The target was ethylene-responsive transcription factor ERF109-like, from Pooideae.

Target sequence: MPPRRRGASGYRGVRQRPNGGFYSEIRSGQLRLGLGTFETAHEAARAYDAAAWRLGRPRPQMNFDDVHTLQQALDVAPPPRLRTAQDRAEHAERQRRLLVAHEDERTMAE

Starting minibinder sequence: NALAELNELFLNLYFMRNQAVRAYRRAAREGASPEIRRRLRRLIRRLESLIRDVAKVIERMQREAQ

Every structure and outcome here came from computational prediction, and nothing was measured in an assay.

## Design 1: I58M

I58, on the binder's second helix, rested against target L31 and was changed to methionine. Predicted binding was sharply reduced, so the starting sequence remained the template for further changes. The variant could not be placed reliably on the target, leaving no contacts to inspect. Possibly flexible methionine fitted this target strand less well than compact, branched isoleucine.

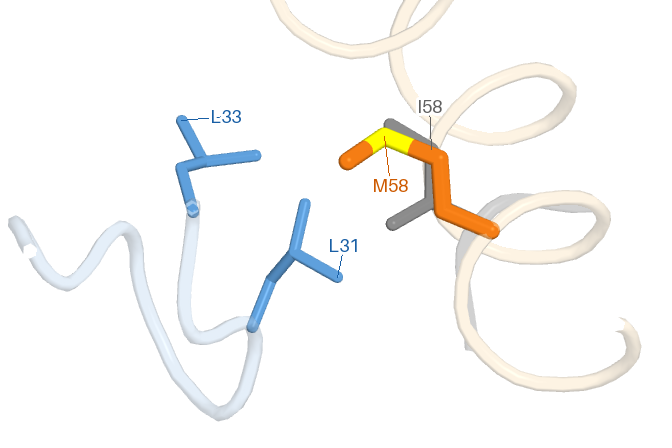
I58M overlaid on the template's pose, with the old side chain in gray, the new one in orange and target L31 and L33 in blue. Throughout, dashed lines are the polar contacts of just the one model drawn; the text follows the consensus of the predictions, so the two can differ.

## Design 2: F15Y, N18Y

Both changes were on the binder's first helix, where F15 lay against target R54 and L70 and N18 hydrogen-bonded to the backbone of target R54. The design ranked lower and was dropped. Its binding mode was uncertain. Tyrosine may have been too long to reproduce asparagine's backbone bond, but this design could not separate the two changes.

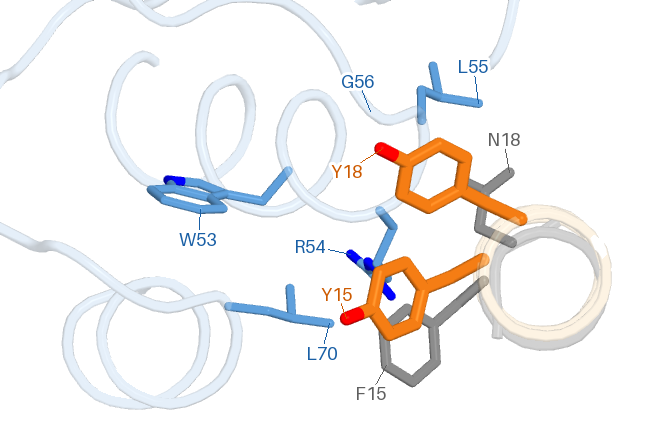
F15Y and N18Y beside target R54, L55 and L70.

## Design 3: N7K, M16L, E48R

Binder N7, on the first helix, hydrogen-bonded to the backbone of target G34, while M16 and the second helix's E48 had no consistent target partner. Predicted binding was improved, and all three changes entered the template.

K7 kept the bond and also lay along target L33 and G34, whereas binder L16 and R48 still made no lasting contact. Elsewhere, binder N18 now bonded to the backbone of target L55, and binder I58 reached target L33. Lysine's longer hydrocarbon stem is a plausible contributor, though none of the changes was tested alone.

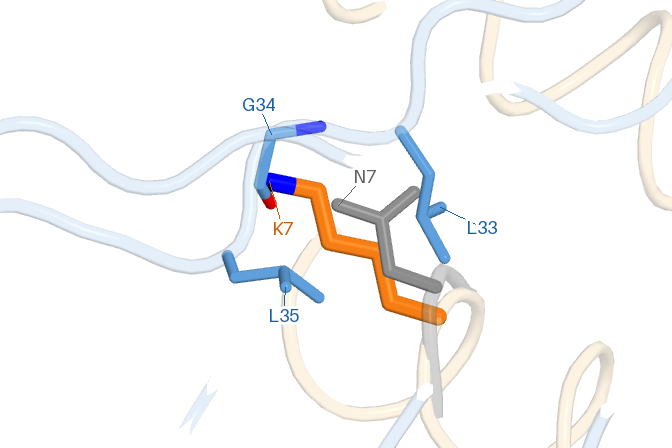
N7K with target L33, G34 and L35.

## Design 4: F15Y, N18D, I58P

In the template, F15 touched target R54 and L70, N18 bonded to the backbone of target L55, and I58 sat on target L31 and L33. With all three replaced, the binder was predicted to bind far more weakly, and the template stood. No dependable arrangement emerged. Proline lacks the backbone NH that a helix relies on and may have distorted the second helix, although the other changes could also have hurt.

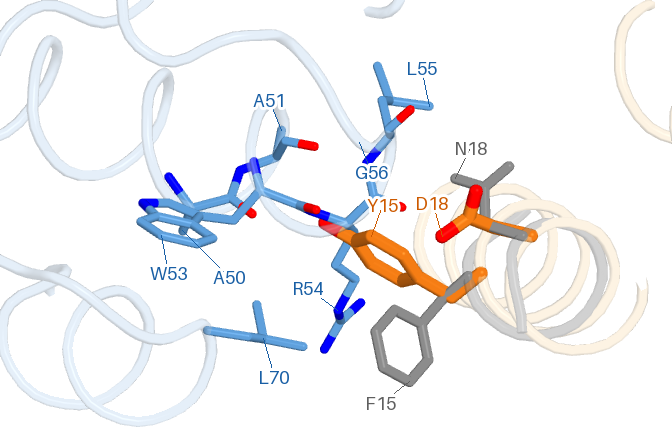
F15Y and N18D superimposed on the template's pose, near target R54, L55 and L70.

## Design 5: K7W, F10Y, E59L

Binder K7 lay along target L33 and G34 and bonded to the latter's backbone. F10, on the same helix, covered target S28, L31 and L33, and E59, on the second, only grazed target L31. The modelled interface deteriorated, and none of the changes was kept.

Several contacts had nevertheless appeared: Y10 added a hydrogen bond to target S28, and binder L59 and A55 settled against target L31. However, W7 kept its packing without the backbone bond, and binder I58 lost target L33. Those losses may have outweighed the gains.

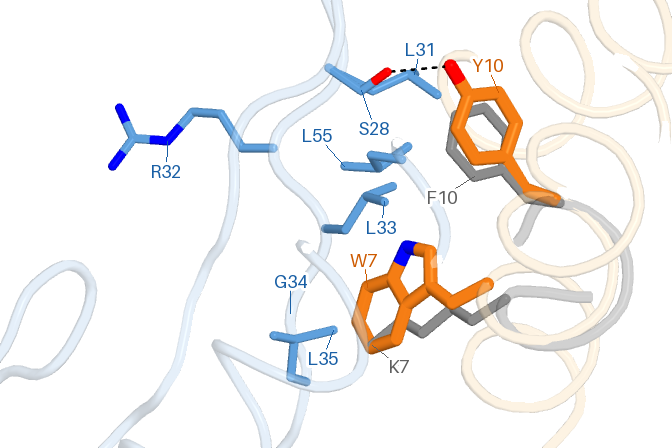
F10Y and K7W facing target S28, L31, L33 and G34.

## Design 6: N18Y

Binder N18, hydrogen-bonded to the backbone of target L55, became tyrosine, this time alone. The design ranked far lower, so asparagine stayed. Y18 found no stable partner on the target. This suggests that a short amide suited the backbone at the end of this target helix, where a bulky ring could not present its hydroxyl at the same spot.

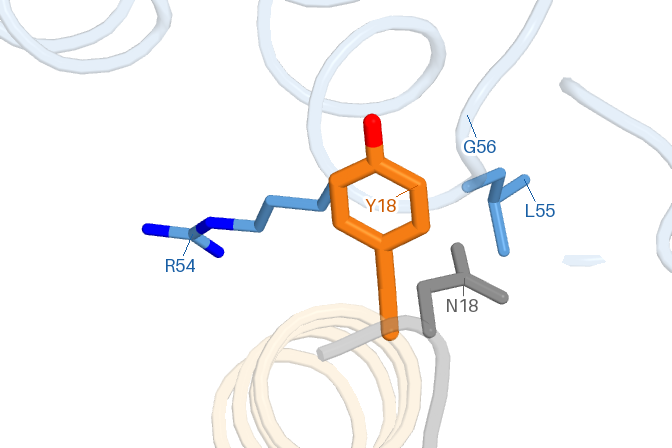
N18Y next to target R54, L55 and G56.

## Design 7: K7A, E8Y, F10R

These changes fell early in the binder's first helix. K7 engaged target L33 and G34, E8 formed a salt bridge with target R54, and F10 contacted target S28, L31 and L33. The combination was predicted to diminish binding greatly and was discarded.

The modelled complex was too uncertain to read. Chemically, alanine cannot make lysine's side-chain bond, tyrosine cannot form the salt bridge, and arginine would bring a charge to a leucine-rich patch. Any of these could have mattered.

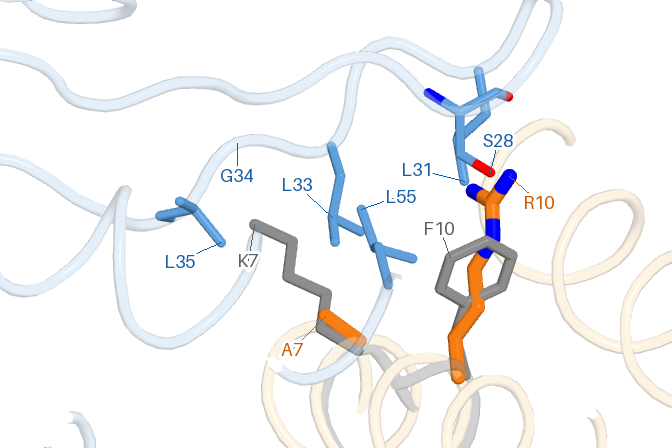
F10R and K7A mapped onto the template's pose, with target S28, L31, L33 and G34.

## Design 8: Y14L, Q62M

Binder Y14, on the first helix, leaned on target L55, and Q62, near the end of the second, hydrogen-bonded to the backbone of target R32 and G34. Predicted binding was reduced, leaving the template as it was.

L14 still met target L55, but M62 merely brushed target R32, and binder K7 and I58 both lost target L33. A strand's exposed backbone suits an amide partner, so losing glutamine is a reasonable explanation, though Y14L may share the responsibility.

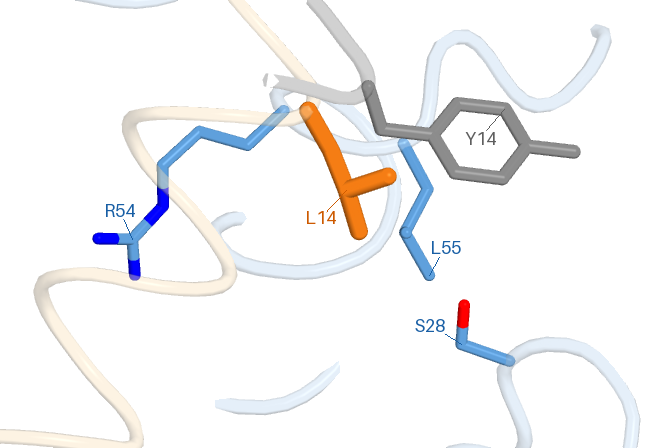
Y14L with target S28, R54 and L55.

## Design 9: L11V

L11, on the binder's first helix, nestled between target strand residue L33 and target helix residues A51, R54 and L55. Shortening it to valine made the modelled interface deteriorate severely, and leucine was retained. The variant had no trustworthy placement. Valine probably could not reach far enough into this largely nonpolar site, and it is also less favorable in a helix.

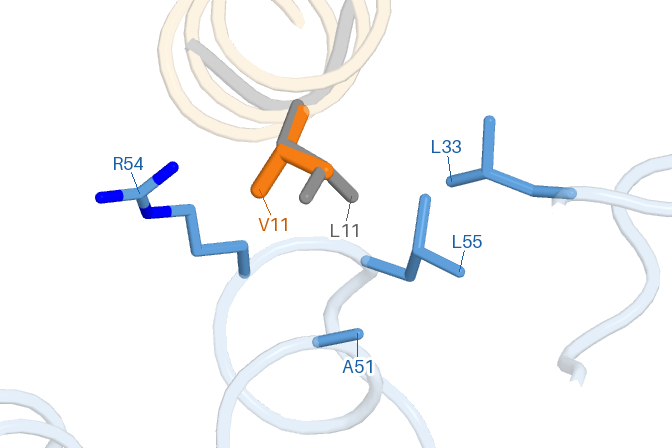
L11V overlaid on the template's pose, among target L33, A51, R54 and L55.

## Design 10: Y14E, I58M

Binder Y14 contacted target L55, and binder I58 contacted target L31 and L33. Changed to glutamate and methionine, they gave a design that ranked far below the template and was set aside. Its position on the target was unresolved. I58M alone had been very costly in the starting sequence and might have sufficed here, while a carboxylate beside target L55 could have added to the damage.

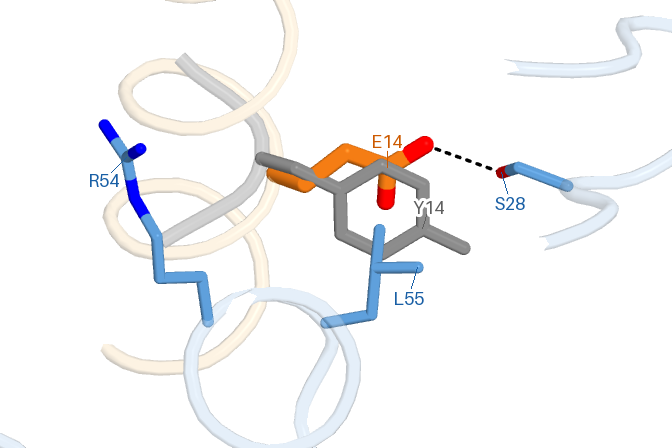
Y14E near target S28, R54 and L55.

## Design 11: K7R

Arginine replaced binder K7, which ran along target L33 and G34 and bonded to the G34 backbone. This design was predicted to bind more weakly, so lysine remained. R7 preserved the charge, the packing and the hydrogen bond, and the contacts therefore did not explain the decline.

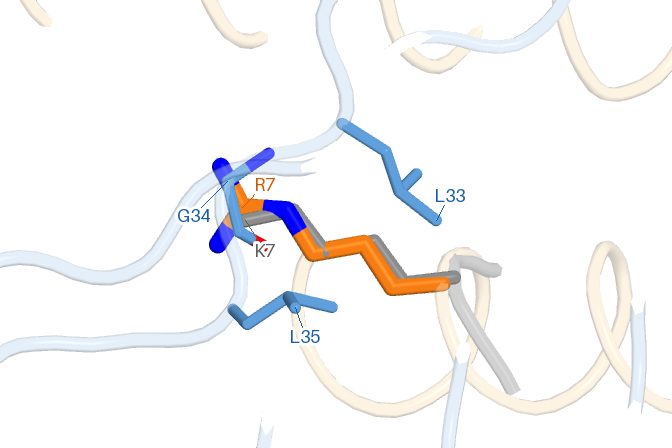
K7R alongside target L33, G34 and L35.

## Design 12: F15W, A28V

Binder F15 lay against target R54 and L70, while A28, farther along the first helix, had no regular contact with the target. The design ranked higher and became the template. W15 touched the same residues as phenylalanine had, and V28 gained no partner. The larger ring may have covered the arginine and leucine more fully, but a contribution from A28V could not be excluded.

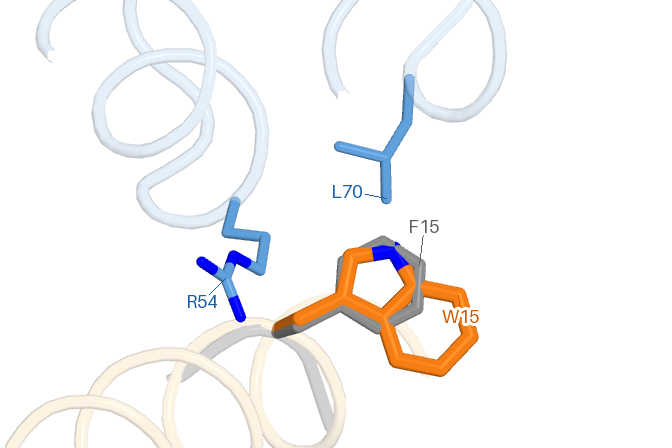
F15W with target R54 and L70.

## Design 13: L11E

Binder L11, still surrounded by target L33, A51, R54 and L55, was changed to glutamate. Predicted binding was greatly reduced, and the change was rejected. No convincing binding mode was found. Although target R54 offered an opposite charge nearby, burying a carboxylate among leucines and an alanine probably cost more than any pairing could repay.

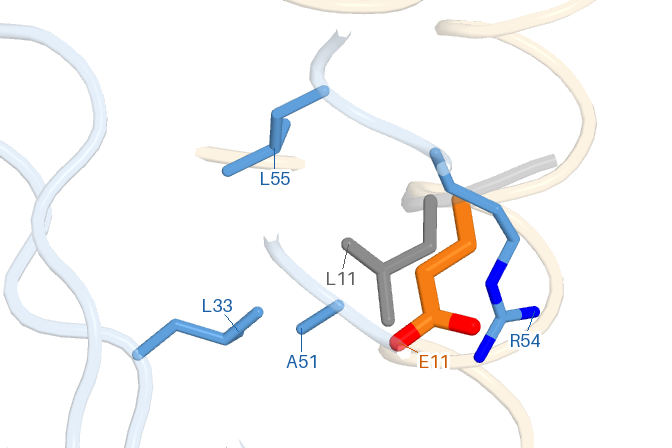
L11E placed on the template's pose, with target L33, A51, R54 and L55.

## Design 14: N12W

N12, on the binder's first helix, hydrogen-bonded to target R54. Tryptophan in its place was predicted to boost binding and was carried into the template.

W12 gave up the hydrogen bond and instead lay against target R54, L70 and L74. As the only change, N12W accounted for the gain. The likely reason is that a broad ring could cover helical leucines that asparagine had not reached.

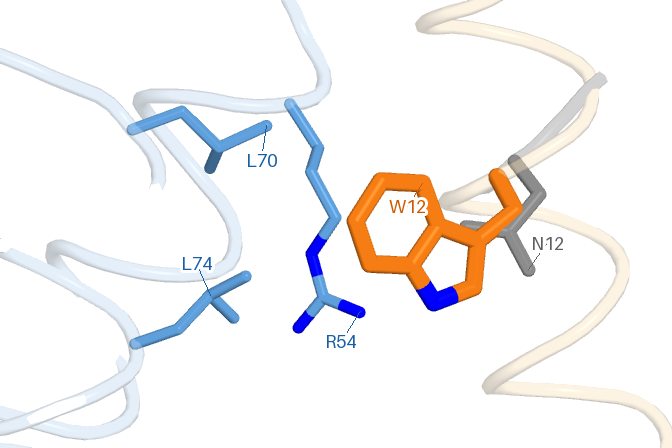
N12W beside target R54, L70 and L74.

## Design 15: Y14R, R39E, I58V

Binder Y14 rested on target L55. On the second helix, R39 had no persistent target contact, and I58 met target L31 and L33. The triple change ranked much lower and was not adopted. With the complex poorly defined, the cause stayed open: arginine may have suited target L55 badly, valine may have fallen short of the strand, or the charge reversal may have affected the binder itself.

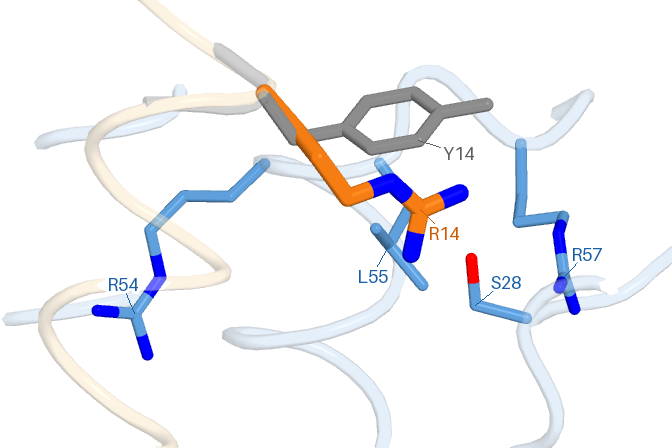
Y14R superimposed on the template's pose, near target S28, R54, L55 and R57.

## Design 16: L11E

Glutamate again replaced binder L11, now in the template carrying W12, where the leucine still contacted target L33, A51, R54 and L55. The design was predicted to bind much more weakly, and the template was kept. As before, the variant could not be positioned with confidence, suggesting that the added tryptophan could not make up for a charge in this nonpolar site.

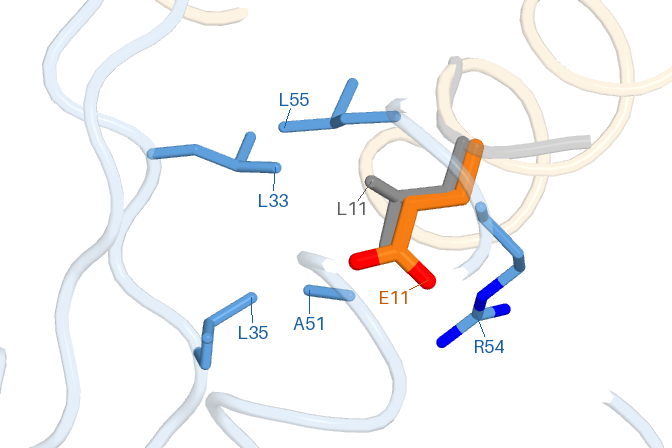
L11E overlaid on the template's pose, with target L33, L35, A51, R54 and L55.

## The final design and what the predictions favor

Design 14 was the best overall, carrying N7K, N12W, F15W, M16L, A28V and E48R. It ranked far higher than the starting sequence, and its interface was predicted with confidence.

Final sequence: NALAELKELFLWLYWLRNQAVRAYRRAVREGASPEIRRRLRRLIRRLRSLIRDVAKVIERMQREAQ

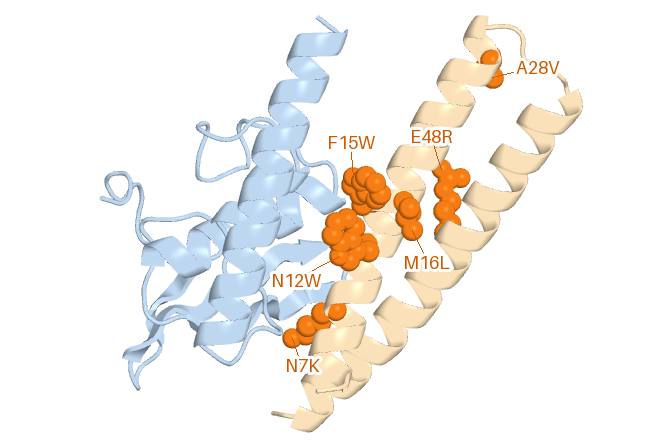
The whole final complex, with the target in pale blue, the binder in pale orange and side chains that differ from the start as orange spheres.

Against this target, the predictions favor a binder that covers the leucines of both strand and helices. Binder L11 spanned the two regions and tolerated neither valine nor glutamate. Around it, aromatic F10 and branched I58 covered target L31 and L33, and aromatic Y14 covered target L55. Large rings suited the surface around target R54, L70 and L74, with direct evidence for binder W12 and suggestive evidence for W15.

They also favor polar side chains that reach the target's backbone: binder K7 to G34, the N18 amide to L55, and the Q62 amide to R32 and G34. Acidic binder E8 paired with target R54 and touched target P80, though its contribution was never isolated.

The clearest things to avoid in the binder are a shorter or acidic residue at 11, tyrosine at 18, methionine at 58 and, less severely, arginine in place of K7. Charges at 10 or 14 and proline at 58 also accompanied large losses in predicted binding, but were only tried alongside other changes.